An arginine on one helix of shikimate kinase from Chlorobaculum parvum did double duty in the starting model of this complex, hydrogen bonding to the backbone of a 65-residue minibinder while pairing with one of its aspartates. The trials below ranked variants of that three-helix binder, each against the best design so far, called the template. All structures and effects on binding were computational judgments of a predicted interface, and none was measured.

Target sequence: MKHHSLIFLTGFSGSGKSTIGPLLANSLGFEFIDLDREIELAAGKSINRIFAEDGEAAFRELELRTLERIGSQKEMVVSLGGGVLENDRCFELIRRTGTLVYMKSSPEILSLRLQHKTDRPLLKGPNGEKLSREQVEQRISEILEKREPRYQKADLIIVTDSKKIGSTVEEMTRKIERHIRRVERDS

Starting binder: SDFREAFVRLPDKEANILEMLGDRLDYASAGYARARSEESREKYRNEYDEYQREYRENILPKARQ

Computed backbone of the complex, before any changes:
């Protein structure tokens, strides 16, 4: 049975899922979980070690099993890992069990946020090699092209480019609450 | 940067693993920023450092090949 108050957040890395997800959950009065963290807890090791030691197929099975466990929950915001919707079994499960929200950002913004992931460590020294922004944007665009058909089937699409975090959380809260009321009324 | 270079140069499968690692870094960083106790803040700091180590040891060498 579909639980409209089970909210799945999807989007490319850097779209704001980890920053906005917990704030959104708090604003809705819901719990927050991160799917990849739940997978790591179930496996007892990091995702990178799962891939290295057990392989991609084992990771994808854990991913599906973890989603199956979550699919019976309600009043919860779930942050989804990158690429999860590319698996047909995961996509269909998400669509039949909850509300899918696509947090959309342009390749330009995503490429800038990708840079910031590696510029935070205090141990990082000067870099001698640099790729053009266009090369990174093109790579992101290529990946998004493969994912976008399924992202576009989300129940809600939220553009997260240059908006302030608070404004984004407010917009998402309003739209999610309206969506829940609408589907409950129509059922 | 080395993360961006790795992302561009890696095959699709490994680029996806790198993207998921980026999400782990974001999760830890966001948790650190919102932590309300020193215990919680140290937990997220340790997670961030561990994910950074995994990147440097397990992903970056592949991107440079």
């Amino acid at each position: 049975m579909k639980h409209h108050s089970l909210i799945f957040l999807t989007g490319f890395s850097g779209s704001g899922k980890s920053t906005i997800g917990p704030l959104l959950a708090n604003s809705l009065g819901f719990e927050f979980i991160d799917l990849d963290r739940e997978i790591e807890l179930a496996a007892g090791k990091s995702i990178n070690r799962i891939f290295a030691e057990d392989g991609e197929a084992a990771f994808r099975e854990l991913e599906l099993r973890t989603l199956e466990r979550i699919g019976s929950q309600k009043e919860m915001v779930v942050s989804l890992g990158g690429g999860v919707l590319e698996n047909d079994r995961c996509f269909e499960l998400i669509r039949r069990t909850g509300t899918l929200v696509y947090m959309k950002s342009s390749p330009e913004i995503l490429s800038l946020r990708l840079q910031h992931k590696t510029d935070r460590p205090l141990l990082k020294g000067p870099n001698g090699e640099k790729l053009s922004r266009e090369q990174v944007e093109q790579r992101i665009s290529e990946i998004l092209e493969k994912r976008e058909p399924r992202y576009q089937k989300a129940d809600l699409i939220i553009v997260t480019d240059s908006k302030k975090i608070g404004s984004t959380v407010e917009e998402m809260t309003r739209k999610i609450e309206r969506h829940i009321r609408r589907v409950e009324r129509d059922s | 940067s080395d993360f961006r270079e790795a992302f561009v140069r890696l095959p699709d499968k490994e680029a996806n693993i790198l993207e998921m690692l980026g999400d782990r870094l974001d999760y830890a960083s966001a948790g650190y920023a919102r932590a309300r106790s020193e215990e919680s803040r140290e937990k997220y700091r340790n997670e961030y450092d561990e994910y950074q180590r995994e990147y440097r040891e397990n992903i970056l060498p592949k991107a440079r090949q």

Trial 1 made the swap p.Asn16Gly in the binder's second helix, and the predicted effect was negative. Asn16 had hydrogen bonded to the target's Arg147, whereas glycine kept no lasting contact. Losing that bond probably mattered, and glycine's flexibility may also have loosened the helix.

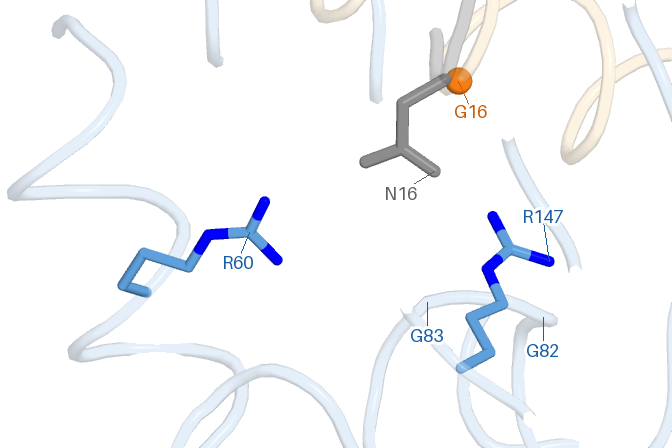
The swap p.Asn16Gly, with the old side chain in gray, the new residue in orange, and target residues Arg60, Gly82, Gly83 and Arg147 in blue. Each close-up shows one of several predicted models, with close polar atoms joined by dashes; only those that persist from model to model count as bonds in the text.

In trial 2, p.Arg24Tyr in the same helix was predicted to diminish binding sharply. Arg24 had formed a salt bridge with target Asp34 and rested against Asp36. With tyrosine there, the binder could not be placed reliably, suggesting that a neutral ring was a poor substitute for a positive charge beside this acidic patch.

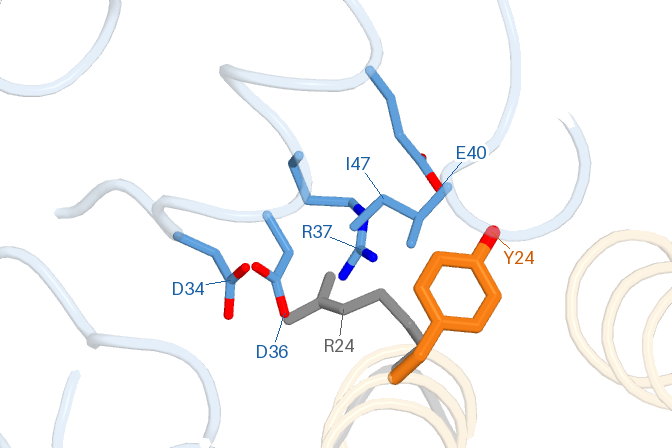
Binder p.Arg24Tyr with target Asp34, Asp36, Arg37, Glu40 and Ile47.

Trial 3 combined p.Glu19Leu in the second helix with p.Glu54Tyr in the third, with a negative predicted effect. Glu19 had touched target Phe12 and Ser13, hydrogen bonded to the Ser13 backbone and paired with Arg147, while Glu54 had hydrogen bonded to target Ser46. The variant's pose was uncertain, and this trial alone could not apportion blame.

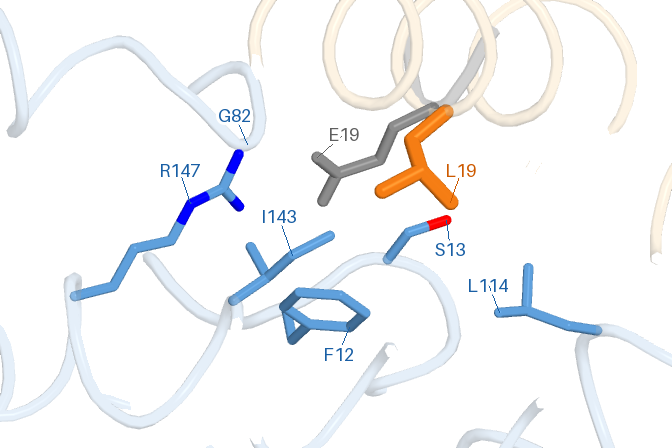
Binder p.Glu19Leu among target residues including Phe12, Ser13, Ile143 and Arg147.

The second-helix swap p.Ala15Glu, in trial 4, was predicted to diminish binding. Alanine had only grazed the target's Arg139, the arginine that held the binder's backbone. Glutamate formed a salt bridge with target Lys146, but the binder shifted, and the new pairing may not have repaid the disturbance.

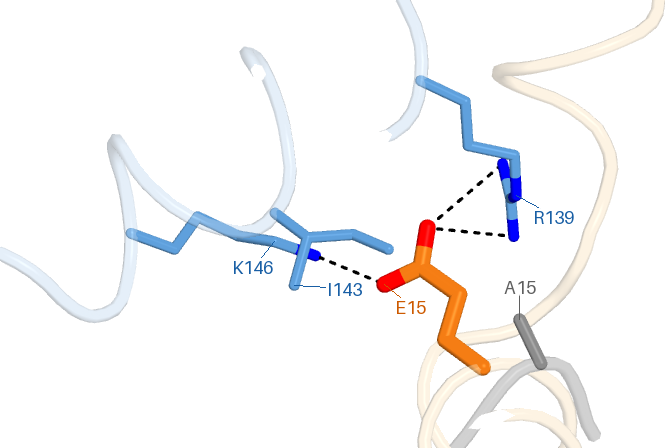
Binder p.Ala15Glu beside target Arg139, Ile143 and Lys146.

Trial 5 introduced p.Gln52Leu in the third helix and left predicted binding essentially unchanged. Glutamine had just brushed target Lys117, and leucine found no consistent partner, as might be expected at the fringe of an interface.

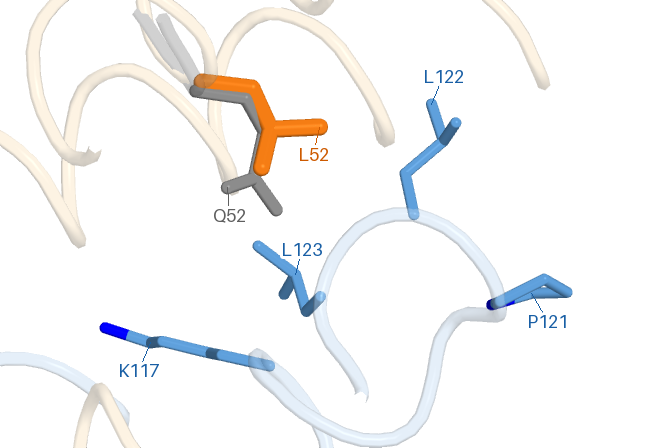
Binder p.Gln52Leu with target Lys117, Pro121, Leu122 and Leu123.

For p.Tyr48Met, one turn away in trial 6, the predicted effect was negative. Tyrosine's faint contact with target Arg120 disappeared, and binder Tyr51 stopped packing against target Glu40. The ring may have helped position its neighbours, since its own contact seemed too slight to explain the result.

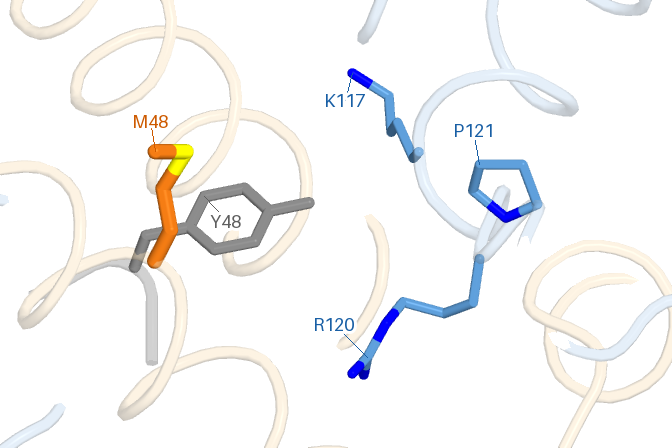
Binder p.Tyr48Met near target Lys117, Arg120 and Pro121.

Trial 7 paired p.Arg4Leu in the first helix with p.Asn58Ser in the third, and was predicted to boost binding. Where Arg4 had leaned only on target Val136, leucine also reached Leu114 and Gln115. Ser58 turned asparagine's glancing contact with target Asn48 into a hydrogen bond. Better nonpolar packing, the new bond or both could have been responsible. This variant replaced the starting design as the template.

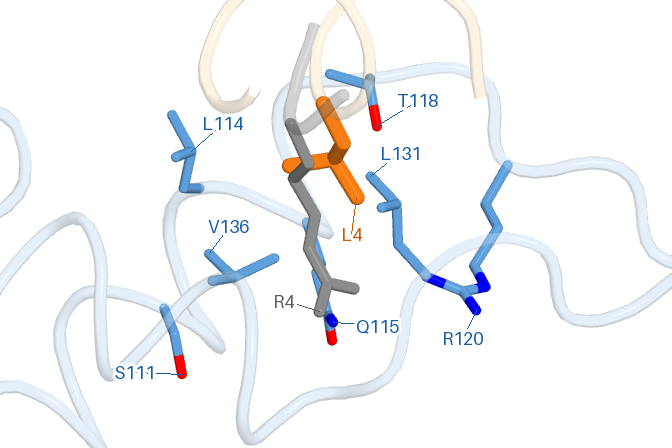
Binder p.Arg4Leu among target residues including Leu114, Gln115 and Val136.

In trial 8, p.Asp12Glu in the second helix and p.Glu54Ala in the third had a negative predicted effect. Asp12 had formed salt bridges with target Arg139 and Lys146, but in a shifted pose the longer glutamate sat near target Glu86, a like charge. Ala54 still touched target Asn48 but could not keep glutamate's hydrogen bonds to it and Ser46. Either loss might have hurt.

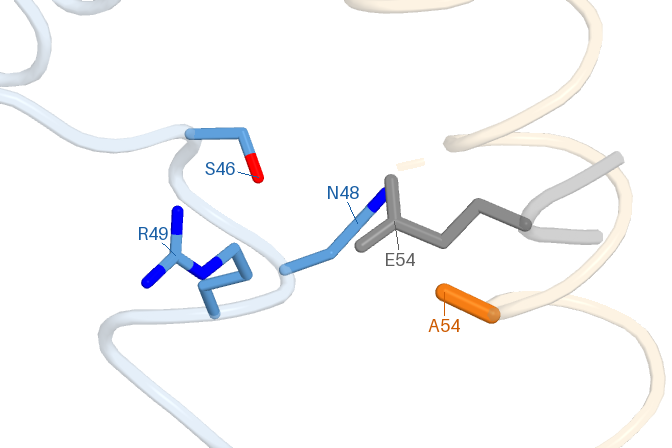
Binder p.Glu54Ala with target Ser46, Asn48 and Arg49.

Trial 9 placed p.Lys13Gln and p.Tyr27Arg in the second helix, a combination predicted to diminish binding. Gln13 lay against target Phe51 and Glu56 without lysine's salt bridge to the latter. Arg27 gave up tyrosine's packing and hydrogen bond with target Arg37, instead touching Ser18 and pairing with Asp34. Binder Arg24 lost its own bridge to Asp34, so the arginines may have competed, though neither swap was tested alone.

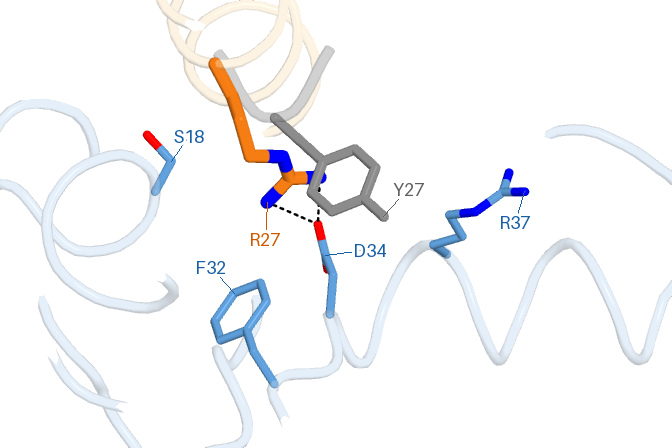
Binder p.Tyr27Arg with target Ser18, Phe32, Asp34 and Arg37.

The predicted effect of p.Phe7Leu, in the first helix in trial 10, was positive. Phenylalanine had nestled among target Phe12, Leu114, Arg139, Ile140 and Ile143. Leucine kept only the Ile140 contact and the backbone hydrogen bond to Arg139, while binder Val8 gained a contact with that arginine. The sparser packing did not explain the gain, though a smaller side chain may have fitted with less strain. Leu7 joined the template.

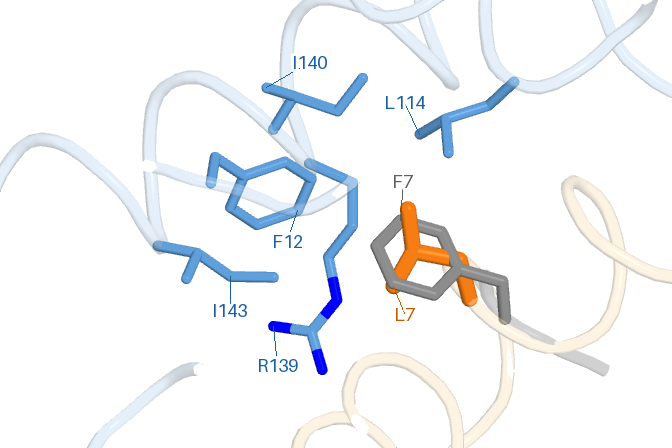
Binder p.Phe7Leu amid target Phe12, Leu114, Arg139, Ile140 and Ile143.

Next door, trial 11 made p.Val8Glu, with a strongly negative predicted effect. Valine had sat against target Leu131, Val136 and Arg139. Glutamate held no stable contact, the pose moved, and binder Phe3 and Leu4 came away from target Leu114. This largely hydrophobic surface probably could not compensate for stripping water from a carboxylate.

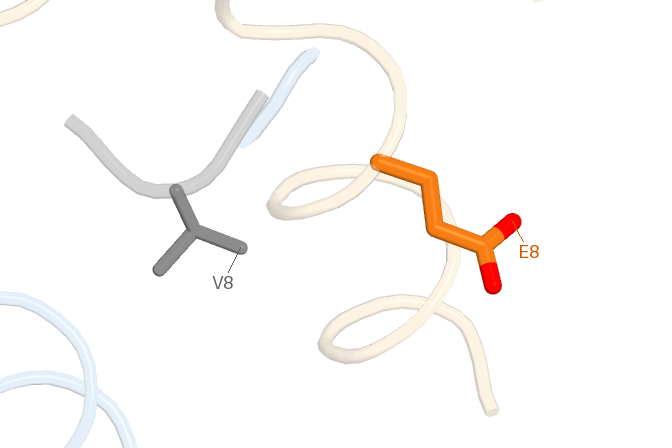
Binder p.Val8Glu, with the old binder overlaid on the new pose and no target residue near enough to draw.

Trial 12 tested p.Glu19Leu by itself, and it was predicted to boost binding. Leucine surrendered the salt bridge to target Arg147 and the bond to the Ser13 backbone, but stayed against Phe12 and Ser13 and added Ile143. Binder Asn16 also regained a hydrogen bond to Arg147 that had lapsed in trial 10. A nonpolar side chain apparently suited the space by Phe12 and Ile143, and the swap was carried forward. This cast suspicion on p.Glu54Tyr in trial 3, although the templates differed.

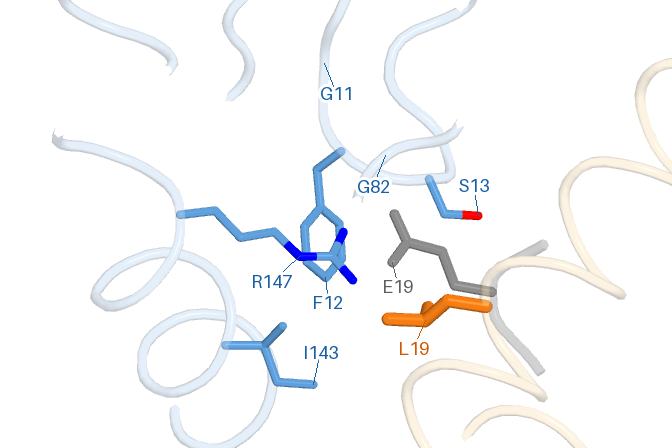
Binder p.Glu19Leu with target Gly11, Phe12, Ser13, Gly82, Ile143 and Arg147.

Trial 13 applied p.Arg24Tyr to the updated template, and the predicted effect was strongly negative. As in trial 2, replacing the arginine that paired with target Asp34 and touched Asp36 left no trustworthy pose. The intervening swaps had evidently not made this exchange tolerable.

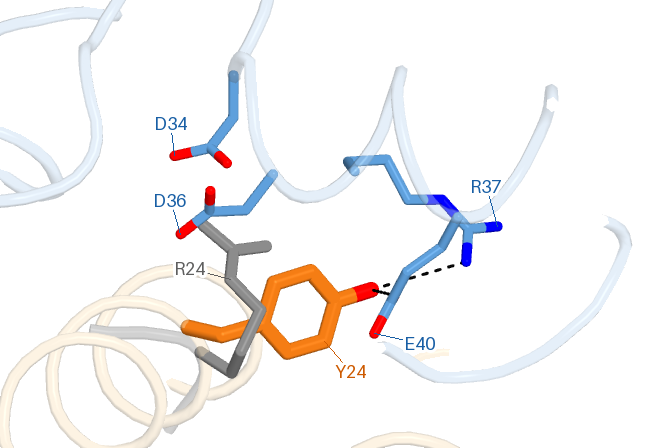
Binder p.Arg24Tyr beside target Asp34, Asp36, Arg37 and Glu40.

With p.Tyr55Phe in the third helix, trial 14 had a neutral predicted effect. Both rings rested on target Thr118, suggesting that the hydroxyl contributed little. The template kept its tyrosine.

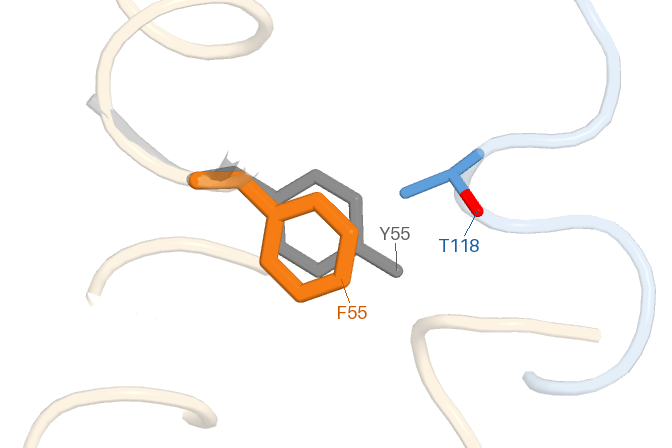
Binder p.Tyr55Phe next to target Thr118.

In trial 15, p.Gly22Trp in the second helix made no appreciable difference to predicted binding. Glycine had scarcely reached target Ser13 and Lys117. Tryptophan covered both, along with Gly14 and Leu114, and hydrogen bonded to the Leu114 backbone. Losses elsewhere, including binder Phe3's contact with Lys117, may have offset these additions, and Gly22 stayed.

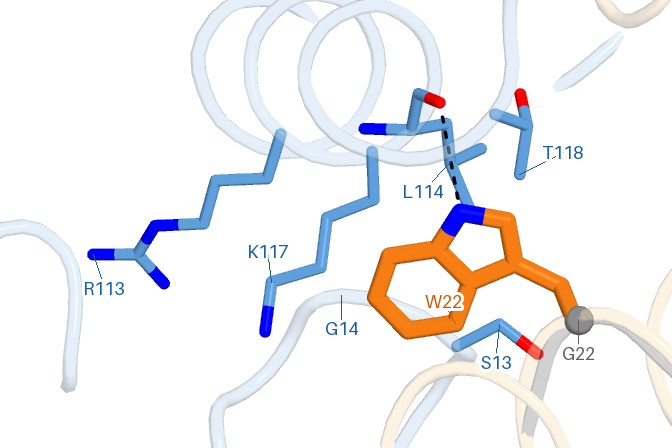
Binder p.Gly22Trp among target residues including Ser13, Gly14, Leu114 and Lys117.

Trial 16 made p.Leu7Phe, which was predicted to diminish binding. In this template, Leu7 retained just its backbone bond to target Arg139. The ring added packing against Leu114, Arg139, Ile140 and Ile143, but binder Asp2, Phe3 and Leu4 lost contacts with target Arg120, Lys117 and Val136, respectively. Together with trial 10, this hinted that extra bulk changed how the first helix settled.

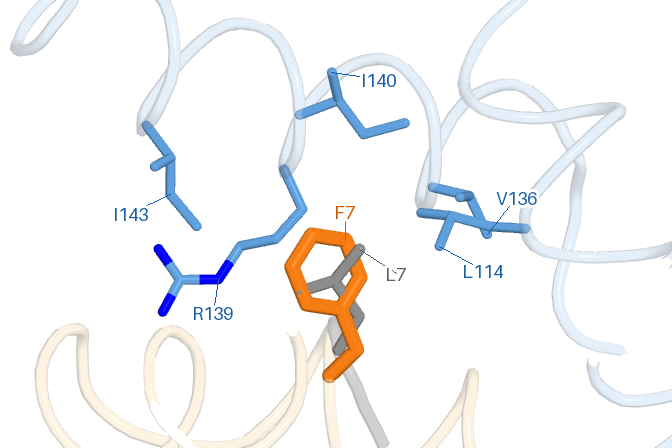
Binder p.Leu7Phe with target Leu114, Val136, Arg139, Ile140 and Ile143.

Trial 17 combined p.Leu25Met and p.Asp26Ala in the second helix, and binding was predicted to diminish greatly. Leu25 had no regular target partner, whereas Asp26 had formed a salt bridge with target Lys117. The variant had no dependable pose. The missing charge was a plausible cause, but an effect of methionine on the binder's fold could not be excluded.

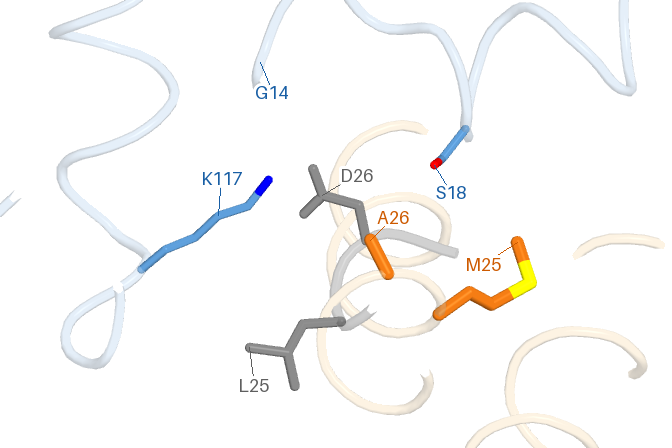
Binder p.Asp26Ala and p.Leu25Met with target Gly14, Ser18 and Lys117.

The best design overall was the template from trial 12, carrying p.Arg4Leu, p.Phe7Leu, p.Glu19Leu and p.Asn58Ser. It ranked far above the start in predicted binding, and its interface was modelled with confidence.

Final binder: SDFLEALVRLPDKEANILLMLGDRLDYASAGYARARSEESREKYRNEYDEYQREYRESILPKARQ

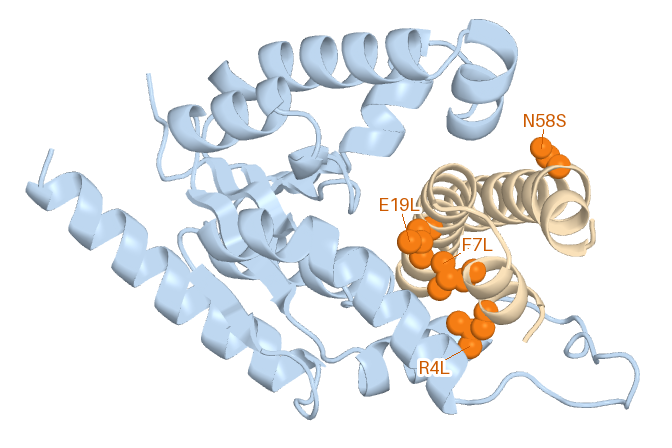
The whole final complex, with the target in pale blue, the binder in pale orange and side chains that differ from the start as orange spheres.

For this target, the predictions favored modestly sized hydrophobic side chains on the binder's first helix and at position 19. Leu4 and Val8 covered the target surface around Leu114, Leu131 and Val136, leucine beat phenylalanine at position 7, and Leu19 suited target Phe12 and Ile143. Binder Ile17 and Met20 lay against target Phe51 but were never varied.

Among polar contacts, the clearest case was for keeping binder Arg24 opposite target Asp34, followed by Asn16 near Arg147. Paired swaps gave more tentative support to binder Asp12 facing target Arg139 and Lys146, Lys13 facing Glu56, Asp26 facing Lys117, Tyr27 against Arg37, and hydrogen bonding side chains at 54 and 58 beside Ser46 and Asn48.

The predictions argued against glutamate at binder positions 8 and 15, glycine at 16, tyrosine at 24 and methionine at 48, while the swaps at 22, 52 and 55 mattered little. Extra contacts alone were a poor guide, and the favored side chains matched the local chemistry without displacing the binder.